# Side-chain replacements in a minibinder against a putative cysteine synthase

The target was a putative cysteine synthase from Sinorhizobium fredii.

Target sequence: MLHTTVTQLIGQTPVMSIDVPGRNATLVLKIEKNNPGGSMKDRMARSMVIAALQDGRLPPGGTIVESSSGNTGTGLALAALEFGLRFIAVVDHHAAPDKIRMMRALGAEIRYVEGDFREDEVAVVERQRLAAQLGAQLPGALFMNQSDNPANPEGYTGLVDELVAQLPDGIDAFVGCVGTGGSMTGISQRLKRNNPAVRTIAVEPAGSIVFGKPGHPYYQSGTGTPAGDEVGKVLDYGCIDEGVQVTDTQAFETARYIARRKGLLVGGSTGGAIYKALEFIGAGKLTGTVVTTVADGGEKYLGTIFDEEWMAKRRLLDPAIAAQLDGWLFGKARAA

Starting binder sequence: SPEELFRQAYKYLLMGRFEEALKILEEVVKINPDHPRALYNIANVHFWQGNTEKSIETFERAIEVDPSNVLYWAWLAFLLYRTGRPEEARKVLEEGLQRFPESERLKELLERLKKE

Structure prediction before any mutation:
């Protein structure tokens, strides 16, 4: 199909399978890194902007505001360009310079929170406060408020409709990362409406507080809820059968493993979801068609996850992870 | 019903499935040619698909059907300005402000045009 706008390129992403025949399972990867902004957040960004334009909260030529230096910020910058809006991204000084440059290249205005924040300190409360303030005070402005915006999870219903069409034999489980809860909620609710028996497993970083565990710092970006922040109000715990944690080492070594074994550069949160999906498959807890998302690409993490020195300095390397993954993927085949 | 069809189209809009939404919205207009919410959404879909002239025509029709909605005036003026027709945009804003003298949206758009 010949498209005329960038946001028309959002969605209709391919799927890729990894068969695990010794475990009676197939791991299916929904390739959301293929969205034009490089992540699944393009879907929710478009949804939130369309909803606000349609109900009149956002005037033509208005300003959208959001606290994000990552994938949501990129998705909103794209939406702002297409829908004729201004976008203010509220960030802190720990934001990666390349992520800031990307948003600026897409026309975003950058606003920094003031304050002295250490590397292990999260300024998320101050970013959200400033974003809400700008949305309330600037004429024609609106804080998108992704963590409390029902159009966030609603933006993912199309992803599920695509999966159902791509996998006509059915979906037995979904293993997804949880950040604001938008994608986890939107995907899980829609899947369970189609099939109430589907298993839904939410994966958070070790140190994230989504499922009530003690908070501590972690390196996984774009996922989890750090200590000092609130769990996203859009998260519907009722549609999640199980919440589990994944360490940075497990997530990042899995991303590195998938790059070497499948030629697919995935982000850290995807590595975490794949690790937990394969762990559950390896333990016999999941069989059949198990879906996860490749939420973003590994190209964004070449200076971190895929940099041996960066990993080593942080004590994140563990060659035993690759052996563990081999055991889960190929173990039954050796026994047969 | 037109309301169920409209609700269906709205779900497609949120998914960015504009062609499917447009098909359903056009069915709503067949049932009720003066359905202002359907005309508003048809005009927006045309804009979002890059069919700006069709969008302008549809907003003009939406104003004919329901001149009391300030958003239609704001959208028409914005699109005229964006497509290099600032005198037409100014005229629309001035006419809109005669009807809505308290509209901050129309005042703000007119002020932006004056800076041009």
């Amino acid at each position: 199909m010949l498209h005329t706008t960038v946001t028309q390129l959002i969605g209709q992403t391919p799927v890729m399978s990894i068969d695990v025949p010794g475990r009676n399972a197939t791991l299916v990867l929904k390739i959301e890194k293929n969205n034009p902004g490089g992540s699944m957040k393009d879907r929710m960004a478009r949804s939130m902007v369309i909803a606000a334009l349609q109900d009149g909260r956002l005037p033509p030529g208005g300003t959208i505001v959001e606290s994000s230096s990552g994938n949501t910020g990129t998705g909103l910058a794209l939406a702002a360009l297409e829908f004729g809006l201004r976008f203010i991204a509220v960030v802190d000084h720990h934001a990666a310079p390349d992520k800031i440059r990307m948003m600026r290249a897409l026309g975003a205005e950058i606003r920094y929170v003031e304050g002295d924040f250490r590397e292990d300190e999260v300024a998320v409360v101050e970013r959200q406060r400033l974003a809400a303030q700008l949305g309330a005070q600037l004429p024609g402005a609106l804080f998108m408020n992704q963590s409390d915006n029902p159009a966030n999870p609603e933006g993912y219903t199309g992803l599920v409709d695509e999966l159902v069409a791509q996998l006509p034999d059915g979906i037995d489980a979904f293993v997804g990362c949880v950040g604001t809860g938008g994608s986890m909620t939107g995907i899980s609710q829609r899947l369970k409406r189609n099939n109430p028996a589907v298993r839904t497993i939410a994966v958070e970083p070790a140190g994230s507080i989504v499922f009530g565990k003690p908070g501590h710092p972690y390196y996984q970006s774009g996922t989890g809820t750090p200590a000092g922040d609130e769990v996203g109000k859009v998260l519907d715990y009722g549609c999640i059968d199980e919440g589990v944690q994944v360490t940075d080492t497990q997530a990042f070594e899995t991303a590195r493993y998938i790059a070497r074994r499948k030629g697919l550069l995935v982000g850290g949160s995807t590595g975490g979801a794949i690790y937990k999906a394969l762990e559950f498959i390896g333990a016999g807890k999941l069989t059949g068609t198990v879906v996860t998302t490749v939420a973003d690409g590994g190209e964004k993490y070449l200076g971190t996850i895929f940099d041996e020195e960066w990993m080593a300095k942080r004590r994140l390397l563990d060659p035993a992870i690759a052996a563990q993954l081999d055991g889960w993927l190929f173990g039954k085949a050796r026994a047969a | 019903s037109p309301e169920e069809l409209f609700r269906q189209a709205y779900k497609y809009l949120l998914m960015g499935r504009f062609e499917e939404a447009l098909k359903i919205l056009e069915e709503v207009v067949k049932i009720n040619p003066d359905h202002p919410r359907a005309l508003y959404n048809i005009a927006n879909v045309h804009f979002w698909q890059g069919n700006t002239e069709k969008s302008i025509e549809t907003f003009e029709r939406a104003i004919e059907v329901d001149p009391s909605n300030v958003l239609y005036w704001a959208w028409l003026a914005f699109l005229l300005y964006r497509t290099g027709r600032p005198e037409e945009a100014r005229k629309v804003l001035e006419e809109g402000l005669q009807r809505f003298p308290e509209s901050e949206r129309l005042k703000e758009l007119l002020e932006r045009l004056k800076k041009e």

All structures and binding outcomes described here were predicted by computer, and none was measured.

## Trial 1: N44V

With N44V, predicted affinity was slightly lower. Binder N44, in helix 3, had no stable contact, and valine only grazed target Q54. Binder W75 also lost its packing against target L53, which may have outweighed that faint gain. The starting design remained the baseline.

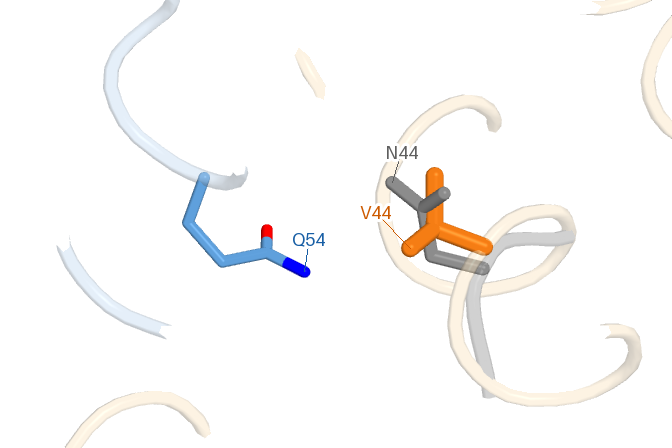
N44V beside target Q54, with the old side chain gray, the new one orange and the target blue. Throughout, dashed lines are the polar contacts of just the one model drawn; the text goes by what most predictions agree on, which may be fewer bonds.

## Trial 2: M15K, A74F and W75L

Together, M15K, A74F and W75L were predicted to be severely damaging. Binder M15, in helix 1, had rested against target T157 and G158, its backbone hydrogen-bonded to target R46. In helix 5, A74 and W75 had both met target P60, with W75 also reaching target L53.

The altered binder could not be placed reliably, so its contacts were unknown. Added charge, crowding or the missing tryptophan ring could each have spoiled the fit. None was kept.

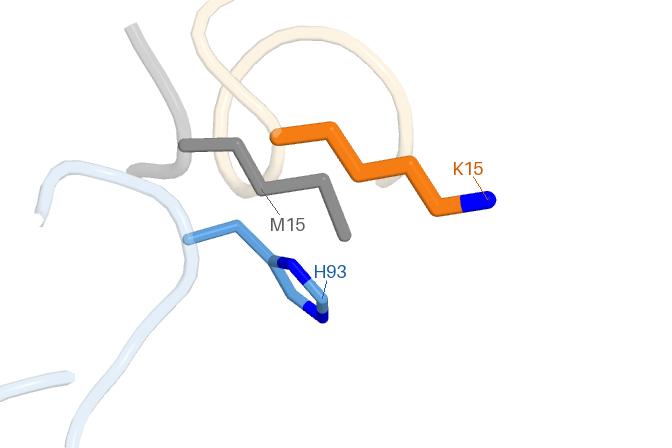
M15K with target H93, the old binder superimposed on the new pose.

## Trial 3: N44T and A74F

The pair N44T and A74F came out far behind in the prediction and was discarded. Again, no trustworthy binding arrangement emerged. Both large setbacks included A74F, suggesting that a phenyl ring was too bulky where alanine had met target P60, although that replacement was never tried alone.

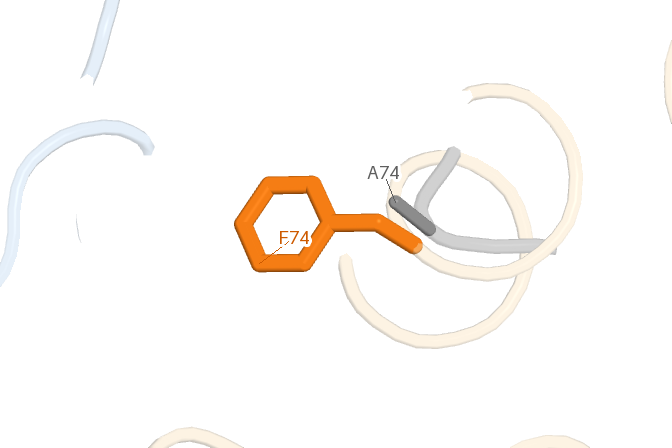
A74F, with the old binder overlaid on the new pose and no target residue near enough to draw.

## Trial 4: I24R, I31E and N44I

Combining I24R, I31E and N44I was predicted to be slightly advantageous, and all three entered the baseline. The first two put charges on helix 2, while the third made position 44 hydrophobic. None of these positions held a steady target contact before or after, and binder Q49 lost its backbone hydrogen bond to target T4. The contacts did not explain the gain.

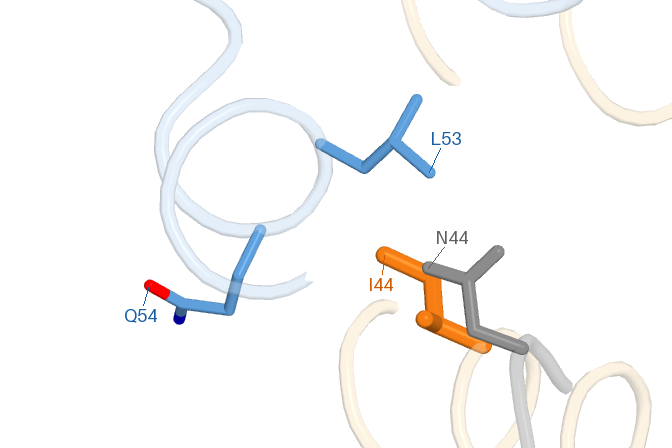
N44I with target L53 and Q54.

## Trial 5: L13F and I44L

L13F with I44L was predicted to be tolerated, leaving the baseline as it was. In helix 1, phenylalanine settled against target I50 and Q54, which leucine had only brushed, while binder L44 lightly touched target L53 and Q54. Among other shifts, binder Y10 gained a hydrogen bond to target E154, and binder L14 lost contact with target A51. The added contacts brought no clear benefit.

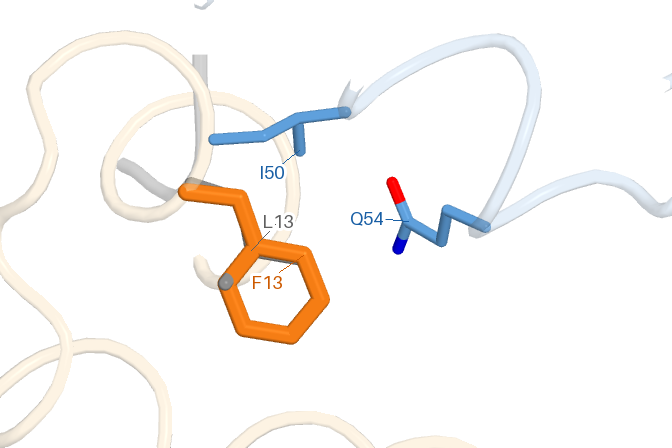
L13F with target I50 and Q54.

## Trial 6: Y10W and I44L

The design carrying Y10W and I44L was slightly superior by the score and became the baseline. Either ring at position 10, in helix 1, lay against target Q54. Unlike isoleucine, binder L44 also packed there, and binder L71 gained contact with target G56. Leucine branches farther from the backbone and may have fitted better, but its contribution was not isolated.

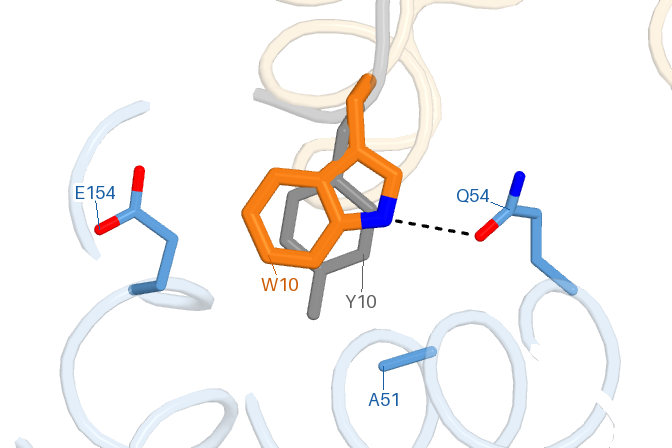
Y10W with target A51, Q54 and E154.

## Trial 7: W10Y and R112Y

Predicted affinity was higher with W10Y and R112Y, and both were carried forward. The restored Y10 still leaned on target Q54. In helix 7, R112 had hydrogen-bonded to the backbone of target G61, whereas tyrosine found no lasting partner. That bond was evidently dispensable, but the contacts offered no reason for the improvement.

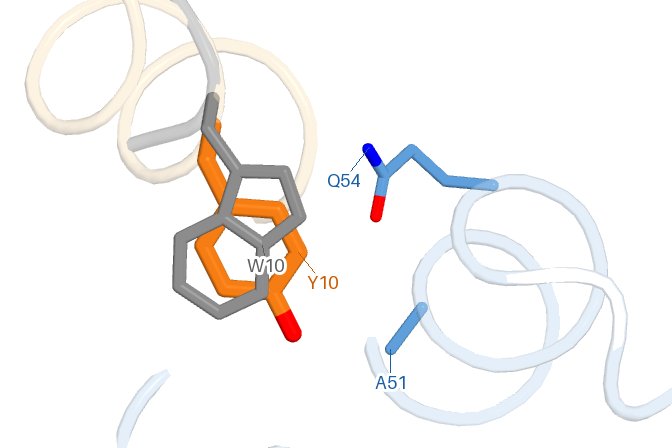
W10Y with target A51 and Q54.

## Trial 8: Y112Q

On its own, Y112Q came out slightly ahead in the prediction and joined the baseline. Neither residue consistently touched the target. Glutamine is polar and comfortable in helices, so it may simply have suited the binder's own surface better.

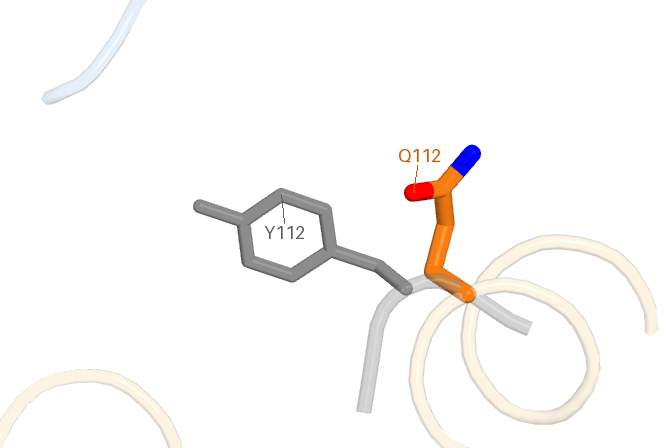
Y112Q, with no target residue close enough to show.

## Trial 9: F47W

The single replacement F47W was predicted to be helpful and was adopted. In helix 3, phenylalanine had only skimmed target E82 and F83, whereas tryptophan packed against F83. Its larger ring system probably bridged the gap to this aromatic partner.

Binder Y10 also gained contact with target A51. The design improved even though binder K11 lost a salt bridge to target E154, and binder N41 lost its hydrogen bond and packing with target Q54.

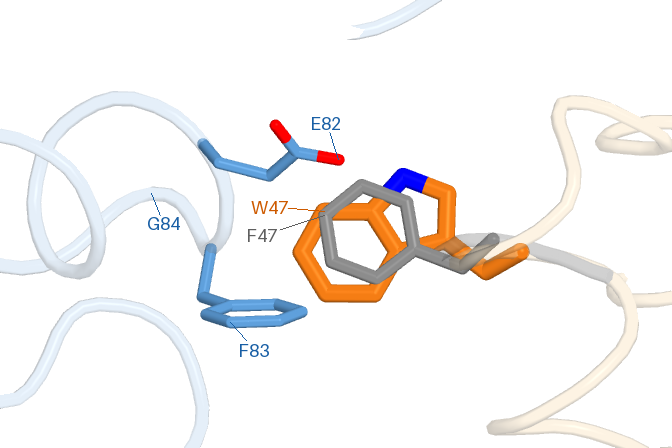
F47W with target E82, F83 and G84.

## Trial 10: W47F, L71I and Q112R

W47F, L71I and Q112R gave a design that was inferior by the score, so the baseline stood. Binder F47 made only glancing contact with target F83, and binder Y10 let go of target A51. In helix 5, I71 reached target P60 as well as leucine's partner, P59.

Binder R112 and R37 hydrogen-bonded to the target backbone at G61 and Q54, respectively, and binder K11 recovered its salt bridge. These gains may have been worth less than the lost aromatic packing.

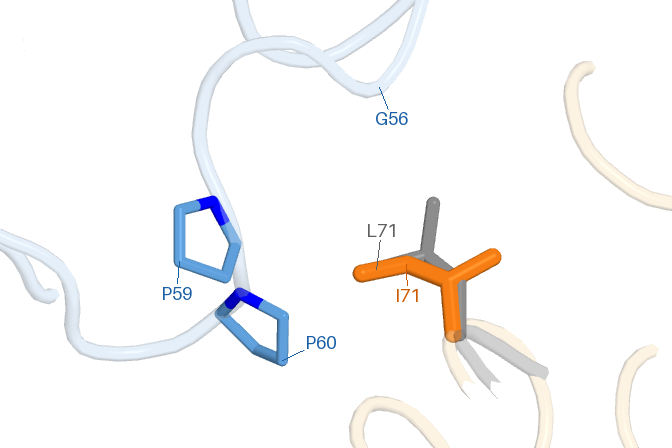
L71I with target G56, P59 and P60.

## Trial 11: K11A, W47F and Q112R

As a group, K11A, W47F and Q112R were predicted to be harmless, but gave no advantage and were not kept. Neither lysine nor alanine at position 11, in helix 1, engaged the target steadily. Binder F47 stayed against target F83, while binder R112 both hydrogen-bonded to target G61 and rested on it.

Binder Y40, N41 and Q49 gained hydrogen bonds, while binder Y10, Y40 and L71 lost packing. These shifts may have roughly cancelled.

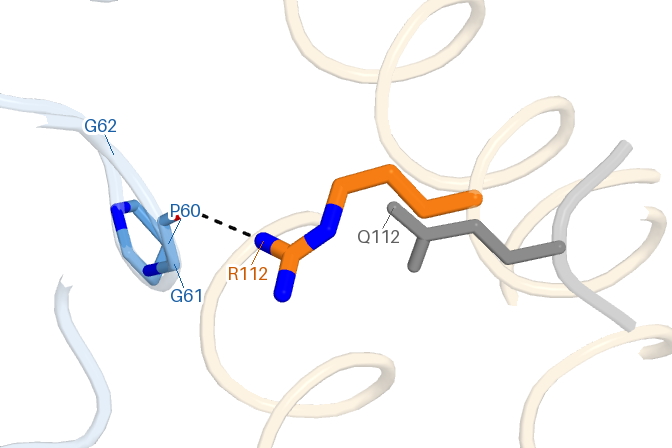
Q112R with target P60, G61 and G62.

## Trial 12: R37Y, W47F and Q112R

Predicted affinity was lower after R37Y, W47F and Q112R, and the set was dropped. In helix 3, Y37 hydrogen-bonded to target Q54, where arginine had made no stable contact. Binder F47 still met target F83.

Binder R112 regained its bond to target G61 but sat near target R86, another positive charge. Binder L14 lost packing against target S47 and I50, as did binder Y10 against target A51. Repulsion and a looser helix 1 were both plausible costs.

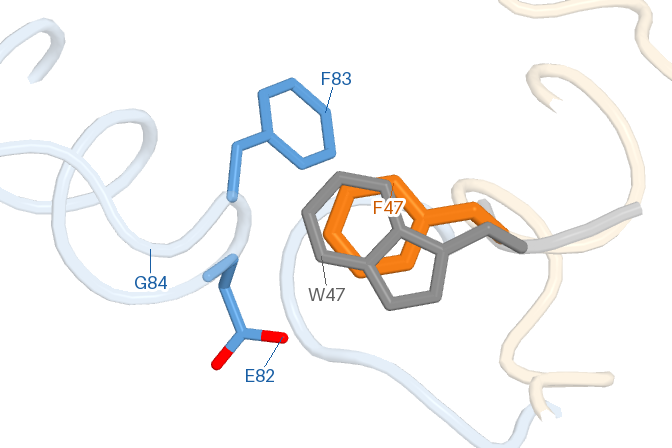
W47F with target E82, F83 and G84.

## Trial 13: W47F, A74G and Q112R

The combination of W47F, A74G and Q112R was predicted to be harmful and was set aside. Binder F47 kept contact with target F83, and binder R112 bonded to target G61, but glycine at 74 scarcely reached target P60. Removing alanine's methyl group may have cost both packing and helix stability, though the accompanying replacements could also have contributed.

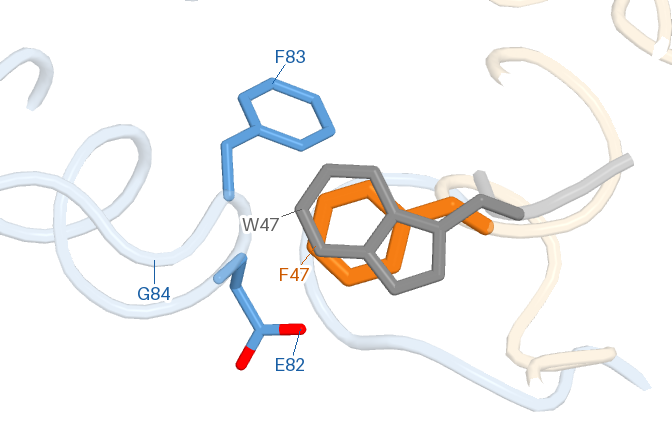
W47F alongside target E82, F83 and G84.

## Trial 14: W47F, R82L and Q112R

With W47F, R82L and Q112R, the design came out behind in the prediction, and the baseline was retained. Binder position 82, in helix 5, had no persistent target contact as either residue. Binder F47 and R112 again met target F83 and G61, respectively. Binder L71 lost target P59, while binder E108 gained target P139 and binder N41 bonded to target Q54. No single contact explained the decline.

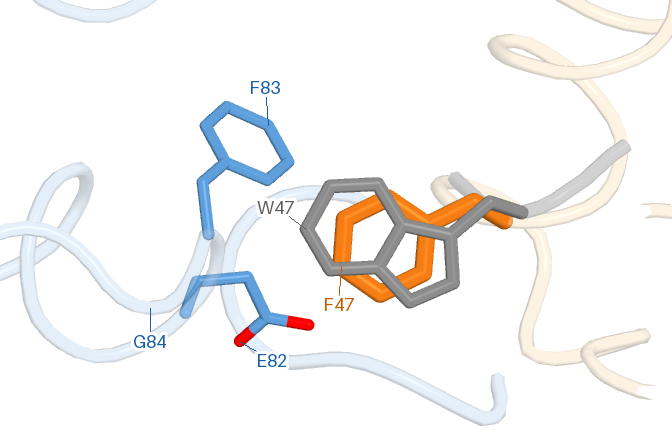
W47F shown with target E82, F83 and G84.

## The final design

The best design came from trial 9. It carried I24R, I31E, N44L, F47W and R112Q, had a confidently modelled interface, and came out far ahead of the start in the prediction.

Final binder sequence: SPEELFRQAYKYLLMGRFEEALKRLEEVVKENPDHPRALYNIALVHWWQGNTEKSIETFERAIEVDPSNVLYWAWLAFLLYRTGRPEEARKVLEEGLQRFPESERLKELLEQLKKE

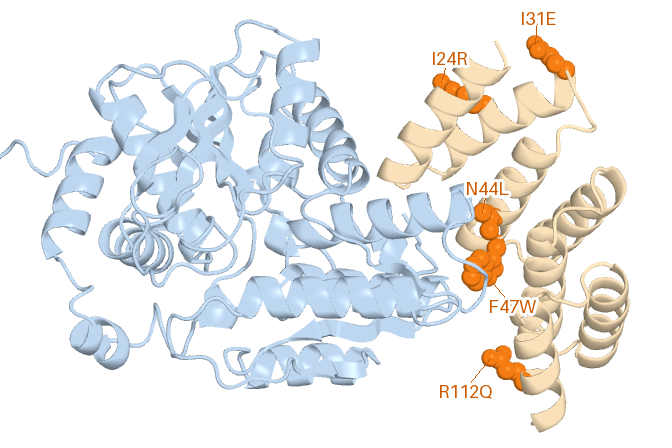
The final complex, with the target pale blue, the binder pale orange and side chains that differ from the start as orange spheres.

## What this target wants from a binder

The predictions favored a broad hydrophobic and aromatic face. Binder L14, F18 and W48 covered target I50, while binder Y10, L13, Y40 and L44 surrounded target Q54. Binder W47 and W48 met target F83, and binder A74, W75 and F78 gathered around target P60. Polar links included binder R17's salt bridge to target D161 and hydrogen bonds from binder Y40 and R105 to the target backbone. Many of these positions were never varied.

Single replacements supported tryptophan over phenylalanine at binder position 47 and, slightly, glutamine over tyrosine at 112. Less directly, the predictions favored leucine at 44 and keeping M15, A74 and W75. They mildly disfavored valine at 44, and went against combinations that enlarged or removed the side chain at 74, including one that also charged position 15 and shrank 75. Extra hydrogen bonds and salt bridges did not reliably raise predicted affinity, especially when packing was lost alongside them.